# Substitutions in a minibinder against a putative pterin-4-alpha-carbinolamine dehydratase

The target was a putative pterin-4-alpha-carbinolamine dehydratase from the Parcubacteria group, possibly a single domain of that protein.

Target sequence: MNKPKILTKEEIESGLKNLPGWAYVEDPSTSLGTGKISKEYKFKDFLNAFNFISTLVSYFEEMDHHPDMHIYYNRVVFELQRFDIGGKVTDRDLTVAEEIEKHYSSL

Its site comprised a helical face bearing Phe46, Phe50 and Glu61, a loop containing Asp64 and His66, and a strand running from Asp68 to Tyr72, followed by Tyr73.

Starting 67-residue binder: SSSFKFLSKKELLELIKESSKNKDVRISLKPRKRDKGGKRYYALSVIVKNENGEEEVFYFYFYFDDD

The two are predicted to dock like this:
Amino acid sequence: MNKPKILTKEEIESGLKNLPGWAYVEDPSTSLGTGKISKEYKFKDFLNAFNFISTLVSYFEEMDHHPDMHIYYNRVVFELQRFDIGGKVTDRDLTVAEEIEKHYSSL
Amino acid sequence: SSSFKFLSKKELLELIKESSKNKDVRISLKPRKRDKGGKRYYALSVIVKNENGEEEVFYFYFYFDDD
Repeated sequence: MNKPKILTKEEIESGLKNLPGWAYVEDPSTSLGTGKISKEYKFKDFLNAFNFISTLVSYFEEMDHHPDMHIYYNRVVFELQRFDIGGKVTDRDLTVAEEIEKHYSSL
Repeated sequence: SSSFKFLSKKELLELIKESSKNKDVRISLKPRKRDKGGKRYYALSVIVKNENGEEEVFYFYFYFDDD
């Protein structure tokens, strides 16, 4: 797997122009430029939300890149960063976000 | 209080079913490292708001593709 490129804030924001509803959320507790990209997706009910996550797991394994996921009844918040490099957002995070978006759009 | 155990597929589905009945429950999923057999597991946090408005968190582990 190619090494991920750590992105600047400007690069993140540029990449997010193609990902409607995804936002860069900076970690205010550090001065190191840490943060994540995040989007909330809505489903019919809790089971549909959980099933959606389940359909993506093989892709996350293929990419060796797993989002944090938060389920609020029928809503799922995906959060993407590279935890193993200190919580930075990389080009792979944008790639994974794009696939989540494509997968959701095909529902 | 905190408790940690691996959920079976049946226990996970039951937990999901019960959680879906209650708007005061939310679930967080975080990937963990692979186990010694090479399978990735997930930490599942079930956050429940009690009658006093306080949050209680229960911790479990599970595998999405539990065979």

All structures and outcomes here were computed by prediction, and none was measured in an assay. Each mutant was made from, and compared with, the best design so far, called the parent sequence. Substitutions always refer to the binder.

## 1. I27V

I27V ranked level with the parent sequence and was not kept. In the binder's first strand, Ile27 had touched target Phe46 and Ile71. The shorter valine lost that packing but retained the backbone hydrogen bond to Ile71, while binder Leu29 reached target Ile53, perhaps compensating.

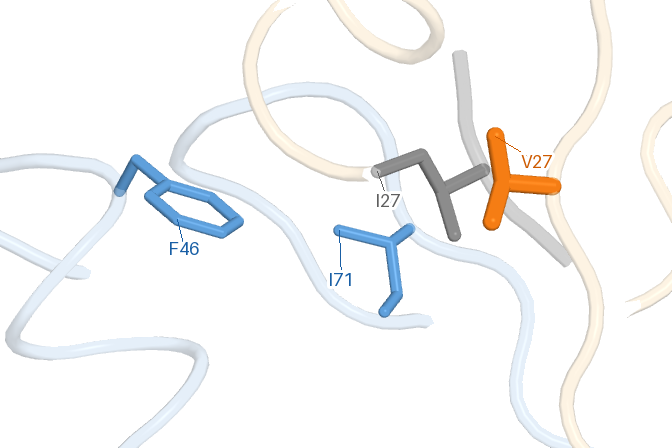
I27V beside target Phe46 and Ile71, with the old side chain gray, the new one orange and target residues blue. Only one of the repeated predictions is pictured each time, with dashes for its possible hydrogen bonds; only those that persist from model to model count as bonds in the text.

## 2. Y42H

Y42H was far inferior by the score. Tyr42, in the binder's second strand, had hydrogen-bonded to target His66, and with histidine the complex could not be modelled reliably. The smaller, more polar ring may have covered this patch poorly.

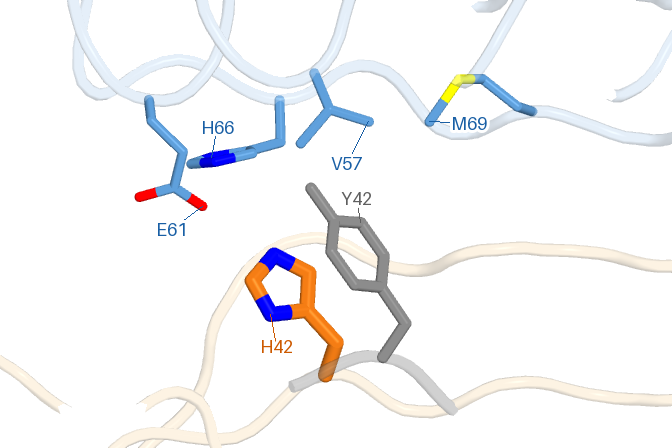
Y42H near target Val57, Glu61, His66 and Met69.

## 3. S19L, S20A, I27V, G37D

S19L, S20A, I27V and G37D came out ahead in the prediction and became the parent sequence. The helix serines had contributed little contact, whereas Leu19 met target Phe46 and Ala20 met Phe46 and Leu47. Val27 preserved isoleucine's contacts, and loop position 37 stayed off the target. Better covering of nonpolar surface was a plausible cause, though no substitution could be credited alone.

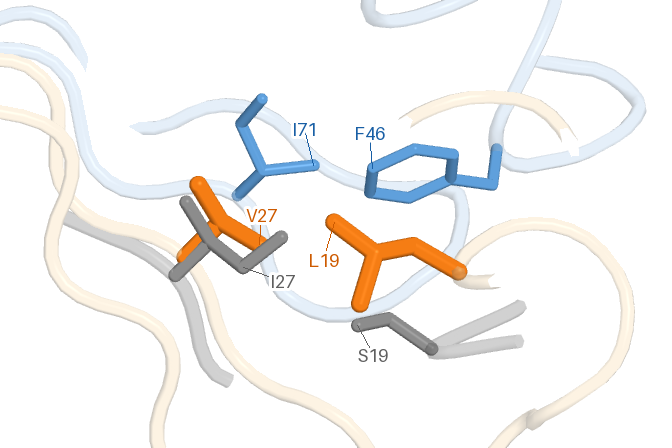
I27V and S19L around target Phe46 and Ile71.

## 4. L19M, V27A, S28V, R40Y

L19M, V27A, S28V and R40Y ranked worse. Met19 still touched target Phe46, but Ala27 no longer did. Val28 exchanged a hydrogen bond to target His70 for packing, and loop residue Tyr40 lacked arginine's salt bridge to target Asp64 and hydrogen bond to His66. Any of these losses could have mattered.

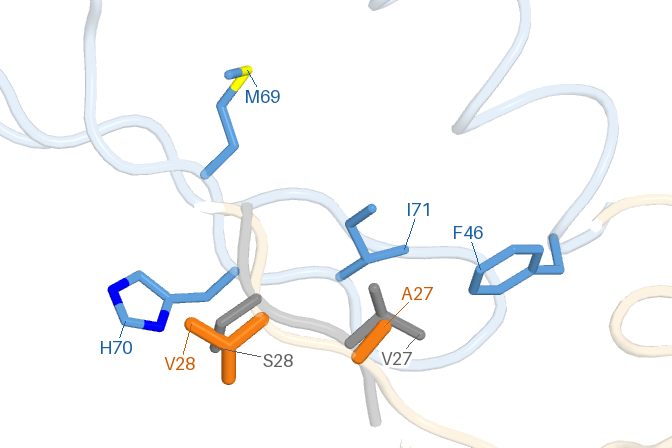
V27A and S28V with target Phe46, Met69, His70 and Ile71.

## 5. L19K, S28I, Y42D

L19K, S28I and Y42D fell far behind in the prediction, with no dependable binding arrangement. Charges replaced the leucine against target Phe46 and the tyrosine against His66, probably poor choices for packed positions. Isoleucine also lacked the hydroxyl that Ser28 had offered target His70.

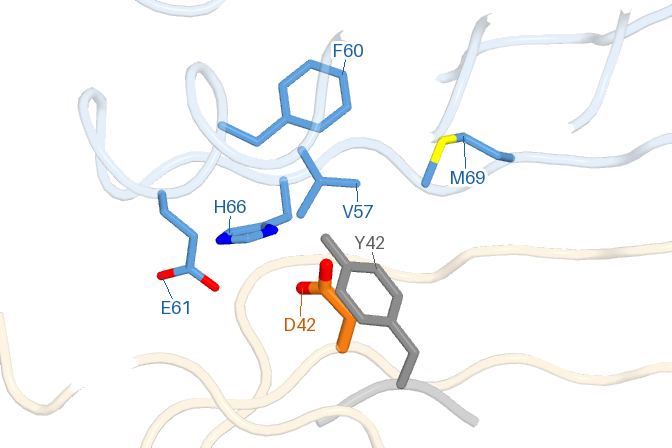
Y42D laid onto the earlier design's pose, near target Glu61, His66 and Met69.

## 6. V25P

V25P was superior by the score and was carried forward. Valine, in the loop before the first strand, had only grazed the target. Proline lay against target Phe46 and Tyr73 and made a backbone hydrogen bond to Tyr73. Its rigid ring may have set the loop in a shape that extended the strand pairing.

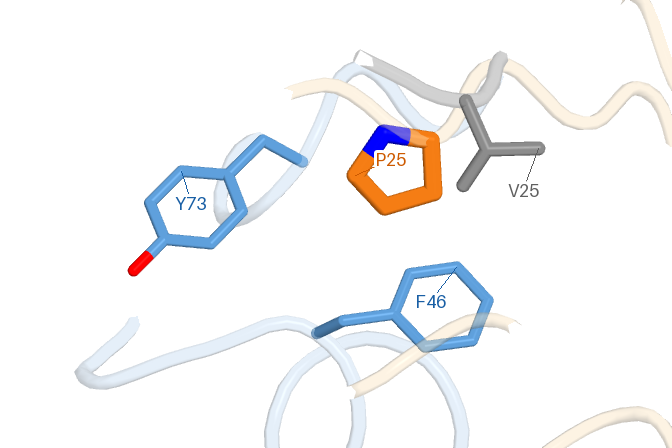
V25P beside target Phe46 and Tyr73.

## 7. L19A, P25D, R26K, L29D

L19A, P25D, R26K and L29D ranked much worse, and the binder's placement became uncertain. Arg26 had made little contact, but the other changes removed side chains that had covered target Phe46, Tyr73, Met69 and Ile71. Aspartate at position 29 would probably have buried a charge among nonpolar groups.

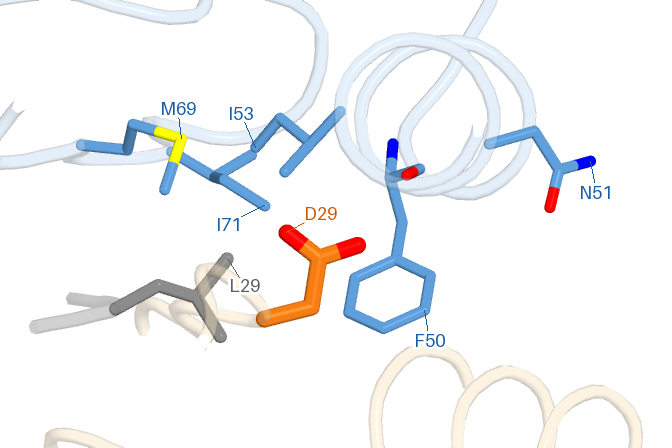
L29D laid onto the earlier design's pose, among target Phe50, Ile53, Met69 and Ile71.

## 8. Y42W

Y42W ranked better and entered the parent sequence. Tryptophan gave up tyrosine's hydrogen bond to target His66 and instead rested against His66 and Met69. The broad ring apparently supplied enough packing to make that bond dispensable.

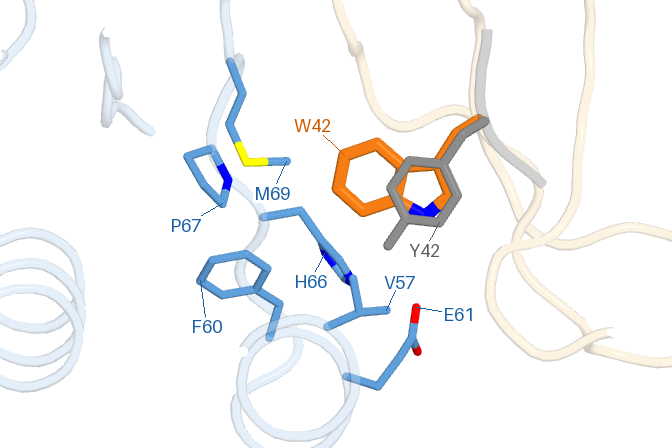
Y42W near target Phe60, His66, Pro67 and Met69.

## 9. A20F, R26L, P31F

A20F, R26L and P31F were expected to hurt greatly, and yielded no trustworthy complex. Ala20 had sat against target Phe46 and Leu47, Arg26 against Tyr72, and Pro31 against His66. Phenylalanines may have crowded places that suited compact residues.

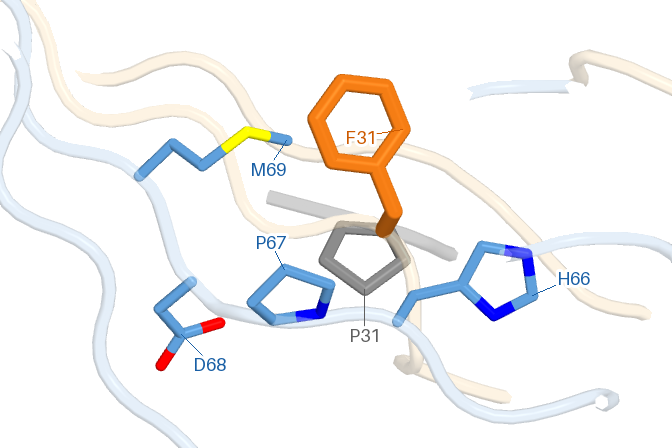
P31F beside target His66, Pro67, Asp68 and Met69.

## 10. S2P

S2P made no real difference to the score and was dropped. Neither residue at this position near the N terminus had steady contact with the target. Binder Ala20 lost touch with target Phe46, without evident cost.

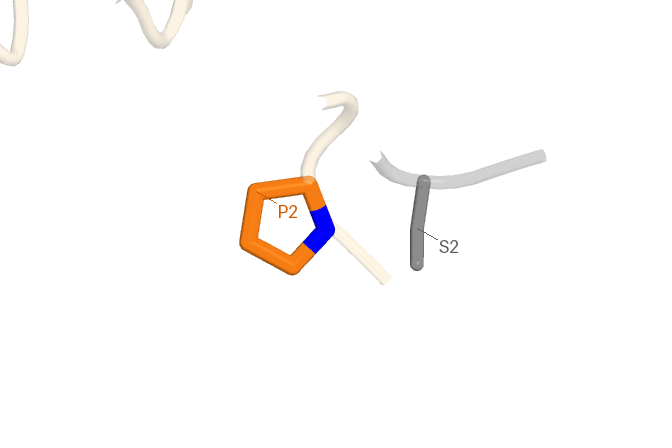
S2P, with the old binder laid onto the new pose and no target residue close enough to draw.

## 11. D24E, P25V, K30L, W42Y

D24E, P25V, K30L and W42Y came out far behind in the prediction. Glu24 made no steady contact, and Val25 lost proline's packing and backbone bond to target Tyr73. Leu30 touched target Asp68 as lysine had, while Tyr42 hydrogen-bonded to His66 but left Met69. Given mutant 6, losing the proline was a likely contributor.

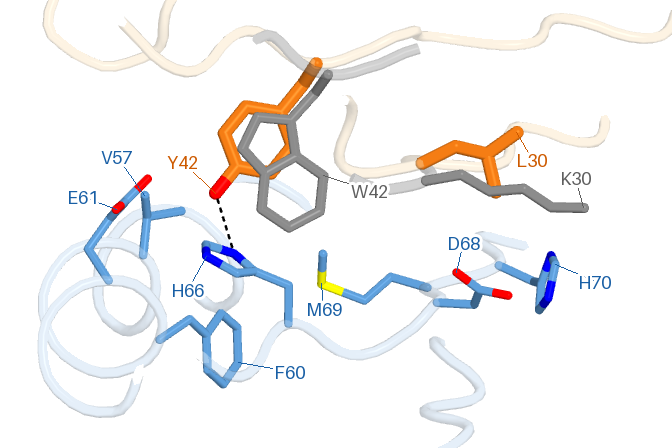
W42Y and K30L near target Val57, His66, Asp68 and Met69.

## 12. S28L, L29F, K30R

S28L, L29F and K30R roughly tied with the parent sequence, which stayed unchanged. Leu28 traded the hydrogen bond to target His70 for packing, Phe29 added Ile71 to leucine's nonpolar partners, and Arg30 formed a salt bridge with Asp68. Binder Phe64 left target Ser54, so gains and losses may have cancelled.

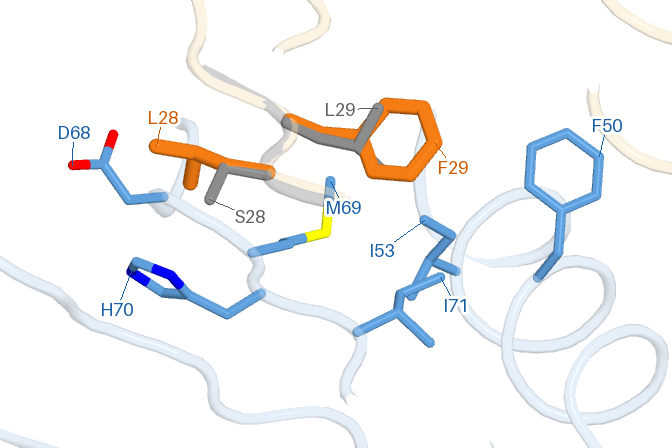
L29F and S28L with target Phe50, Ile53, Met69, His70 and Ile71.

## 13. A20S, K23R, R26K, P31R

A20S, K23R, R26K and P31R were markedly inferior by the score. Ser20 scarcely reached target Phe46 and Leu47, where alanine had packed, and contacts at positions 23 and 26 were unchanged. Arg31 gained a salt bridge to target Asp64 and a hydrogen bond to His66, but binder Arg34 lost its bridges to Glu61 and Asp64. The neighbouring arginines may have competed.

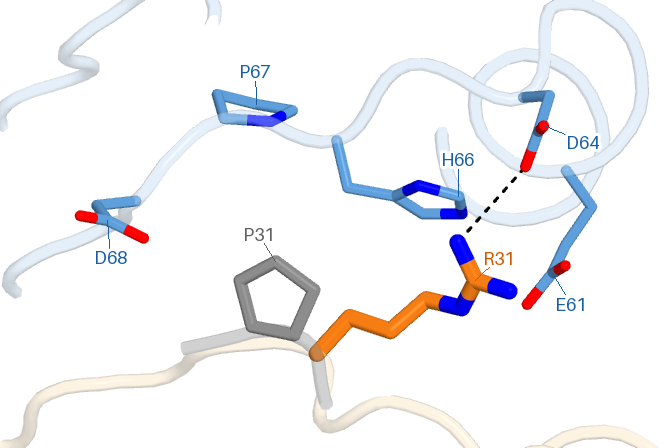
P31R near target Glu61, Asp64 and His66.

## 14. V27S, R34Y, W42H, F64V

V27S, R34Y, W42H and F64V ranked far worse, with no credible docking. Smaller side chains replaced Val27 against target Phe46, Trp42 against His66 and Met69, and Phe64 against the helical face. Tyr34 lacked the charge for pairing with target Glu61 and Asp64. Histidine at position 42 had already been costly alone in mutant 2.

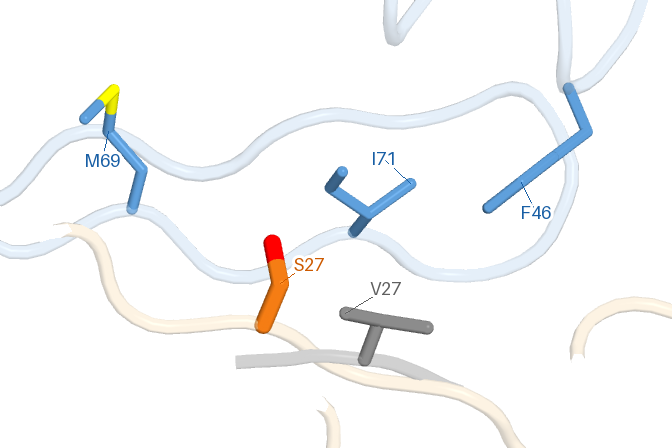
V27S beside target Phe46, Met69 and Ile71.

## 15. P25V

P25V alone was expected to hurt badly. Valine lost proline's packing against target Phe46 and Tyr73, along with the backbone bond, and more distant contacts of binder Arg34 and Phe64 also disappeared. This suggested that proline helped seat the whole binder, and that its removal could have explained mutant 11.

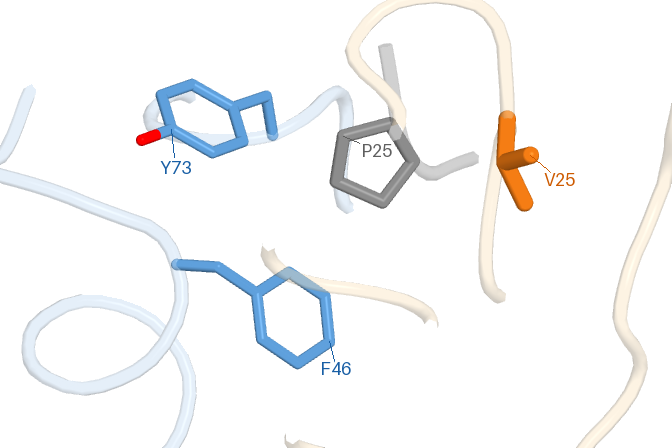
P25V beside target Phe46 and Tyr73.

## 16. D24R

D24R came out behind in the prediction. Loop residue Asp24 had only brushed target Tyr73, whereas arginine brought a positive charge close to target Arg75. Repulsion may have shifted the binder, whose Arg34 lost its salt bridges.

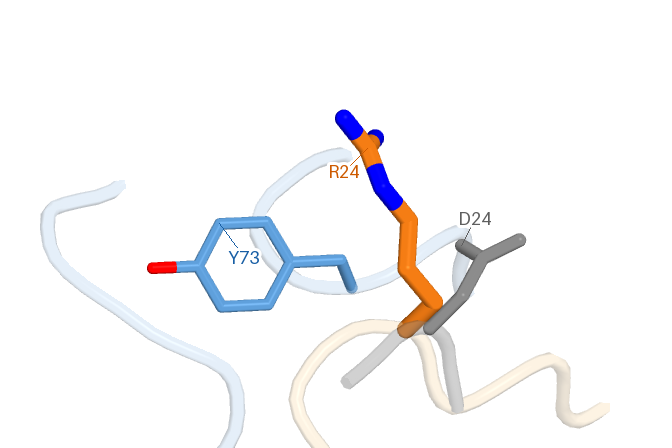
D24R near target Tyr73.

## 17. D24L, R40D, F64Y

D24L, R40D and F64Y were strongly inferior by the score, and the modelled complex was unreliable. Position 24 had made little contact, but Arg40 had paired with target Glu61 and Asp64, which aspartate would probably repel. Tyr64 added a hydroxyl to a ring that had lain on target Phe50, Ile53, Ser54 and Val57, a largely nonpolar patch.

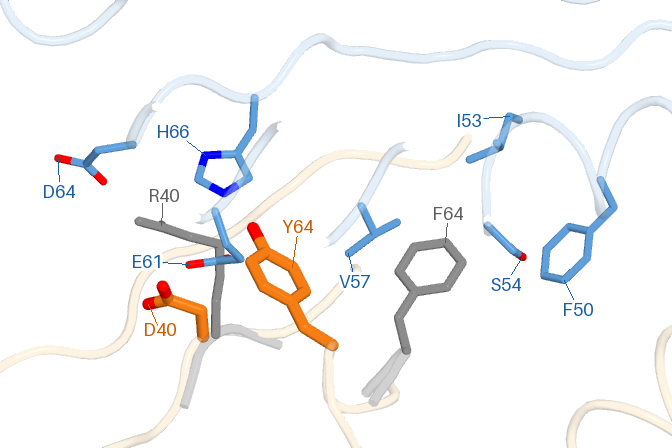
F64Y and R40D laid onto the earlier design's pose, near target Phe50, Val57, Glu61 and Asp64.

## 18. R32Q, W42Y, D67Q

R32Q, W42Y and D67Q ranked better and were kept. Binder positions 32 and 67 had no steady target contact before or after. Tyr42 regained its hydrogen bond to target His66 while preserving tryptophan's packing on His66 and Met69. Since tryptophan had outranked tyrosine in mutant 8, the glutamines may have acted indirectly, but the contacts did not settle this.

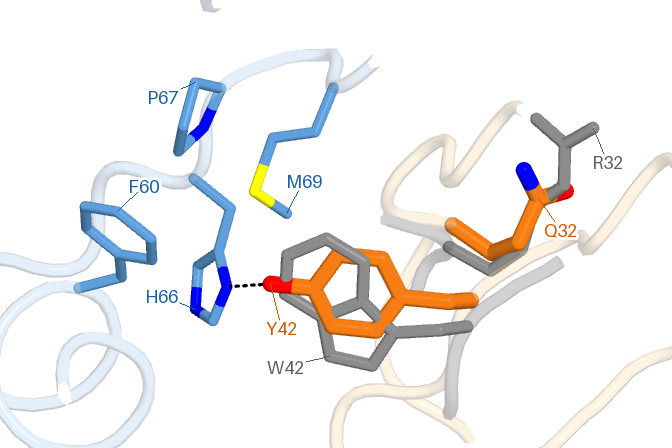
W42Y and R32Q with target Phe60, His66, Pro67 and Met69.

## The final design

Mutant 18 was the best overall, ranking far better than the start, with a confidently predicted interface. It carried S19L, S20A, V25P, I27V, R32Q, G37D and D67Q, with position 42 back at tyrosine.

Final sequence: SSSFKFLSKKELLELIKELAKNKDPRVSLKPQKRDKDGKRYYALSVIVKNENGEEEVFYFYFYFDDQ

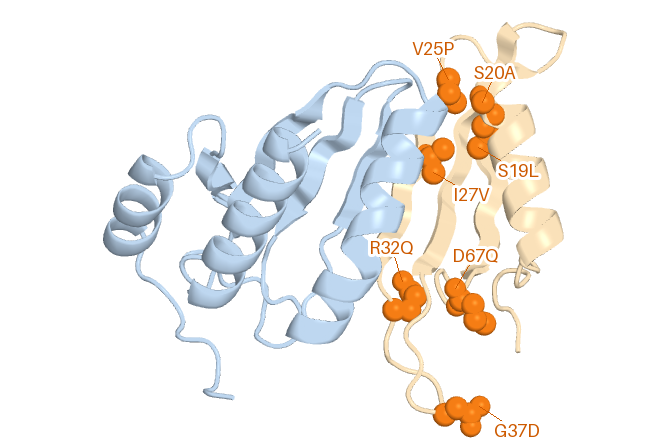
The whole final complex, with the target pale blue, the binder pale orange and side chains that differ from the start as orange spheres.

## What this target wants

The predictions favored a binder strand paired with the target's, through backbone bonds from positions 25, 27 and 29 to target Tyr73, Ile71 and Met69. Proline at 25 had the clearest support. Isoleucine or valine suited position 27, and leucine or phenylalanine suited 29.

They also favored nonpolar cover for the target's helical face, supplied by binder Ile16, Leu19, a small Ala20 and Phe64. Near target His66 they preferred tyrosine or tryptophan at 42. The best design also retained a compact Pro31 there, with Arg34 and Arg40 facing the target's acidic residues, although these positions were only changed in groups.

The clearest things to avoid were histidine at 42, valine at 25 and arginine at 24, near target Arg75. Grouped substitutions also argued against charges at packed positions 19, 29 and 42, bulk at 20 and 31, and an acid at 40.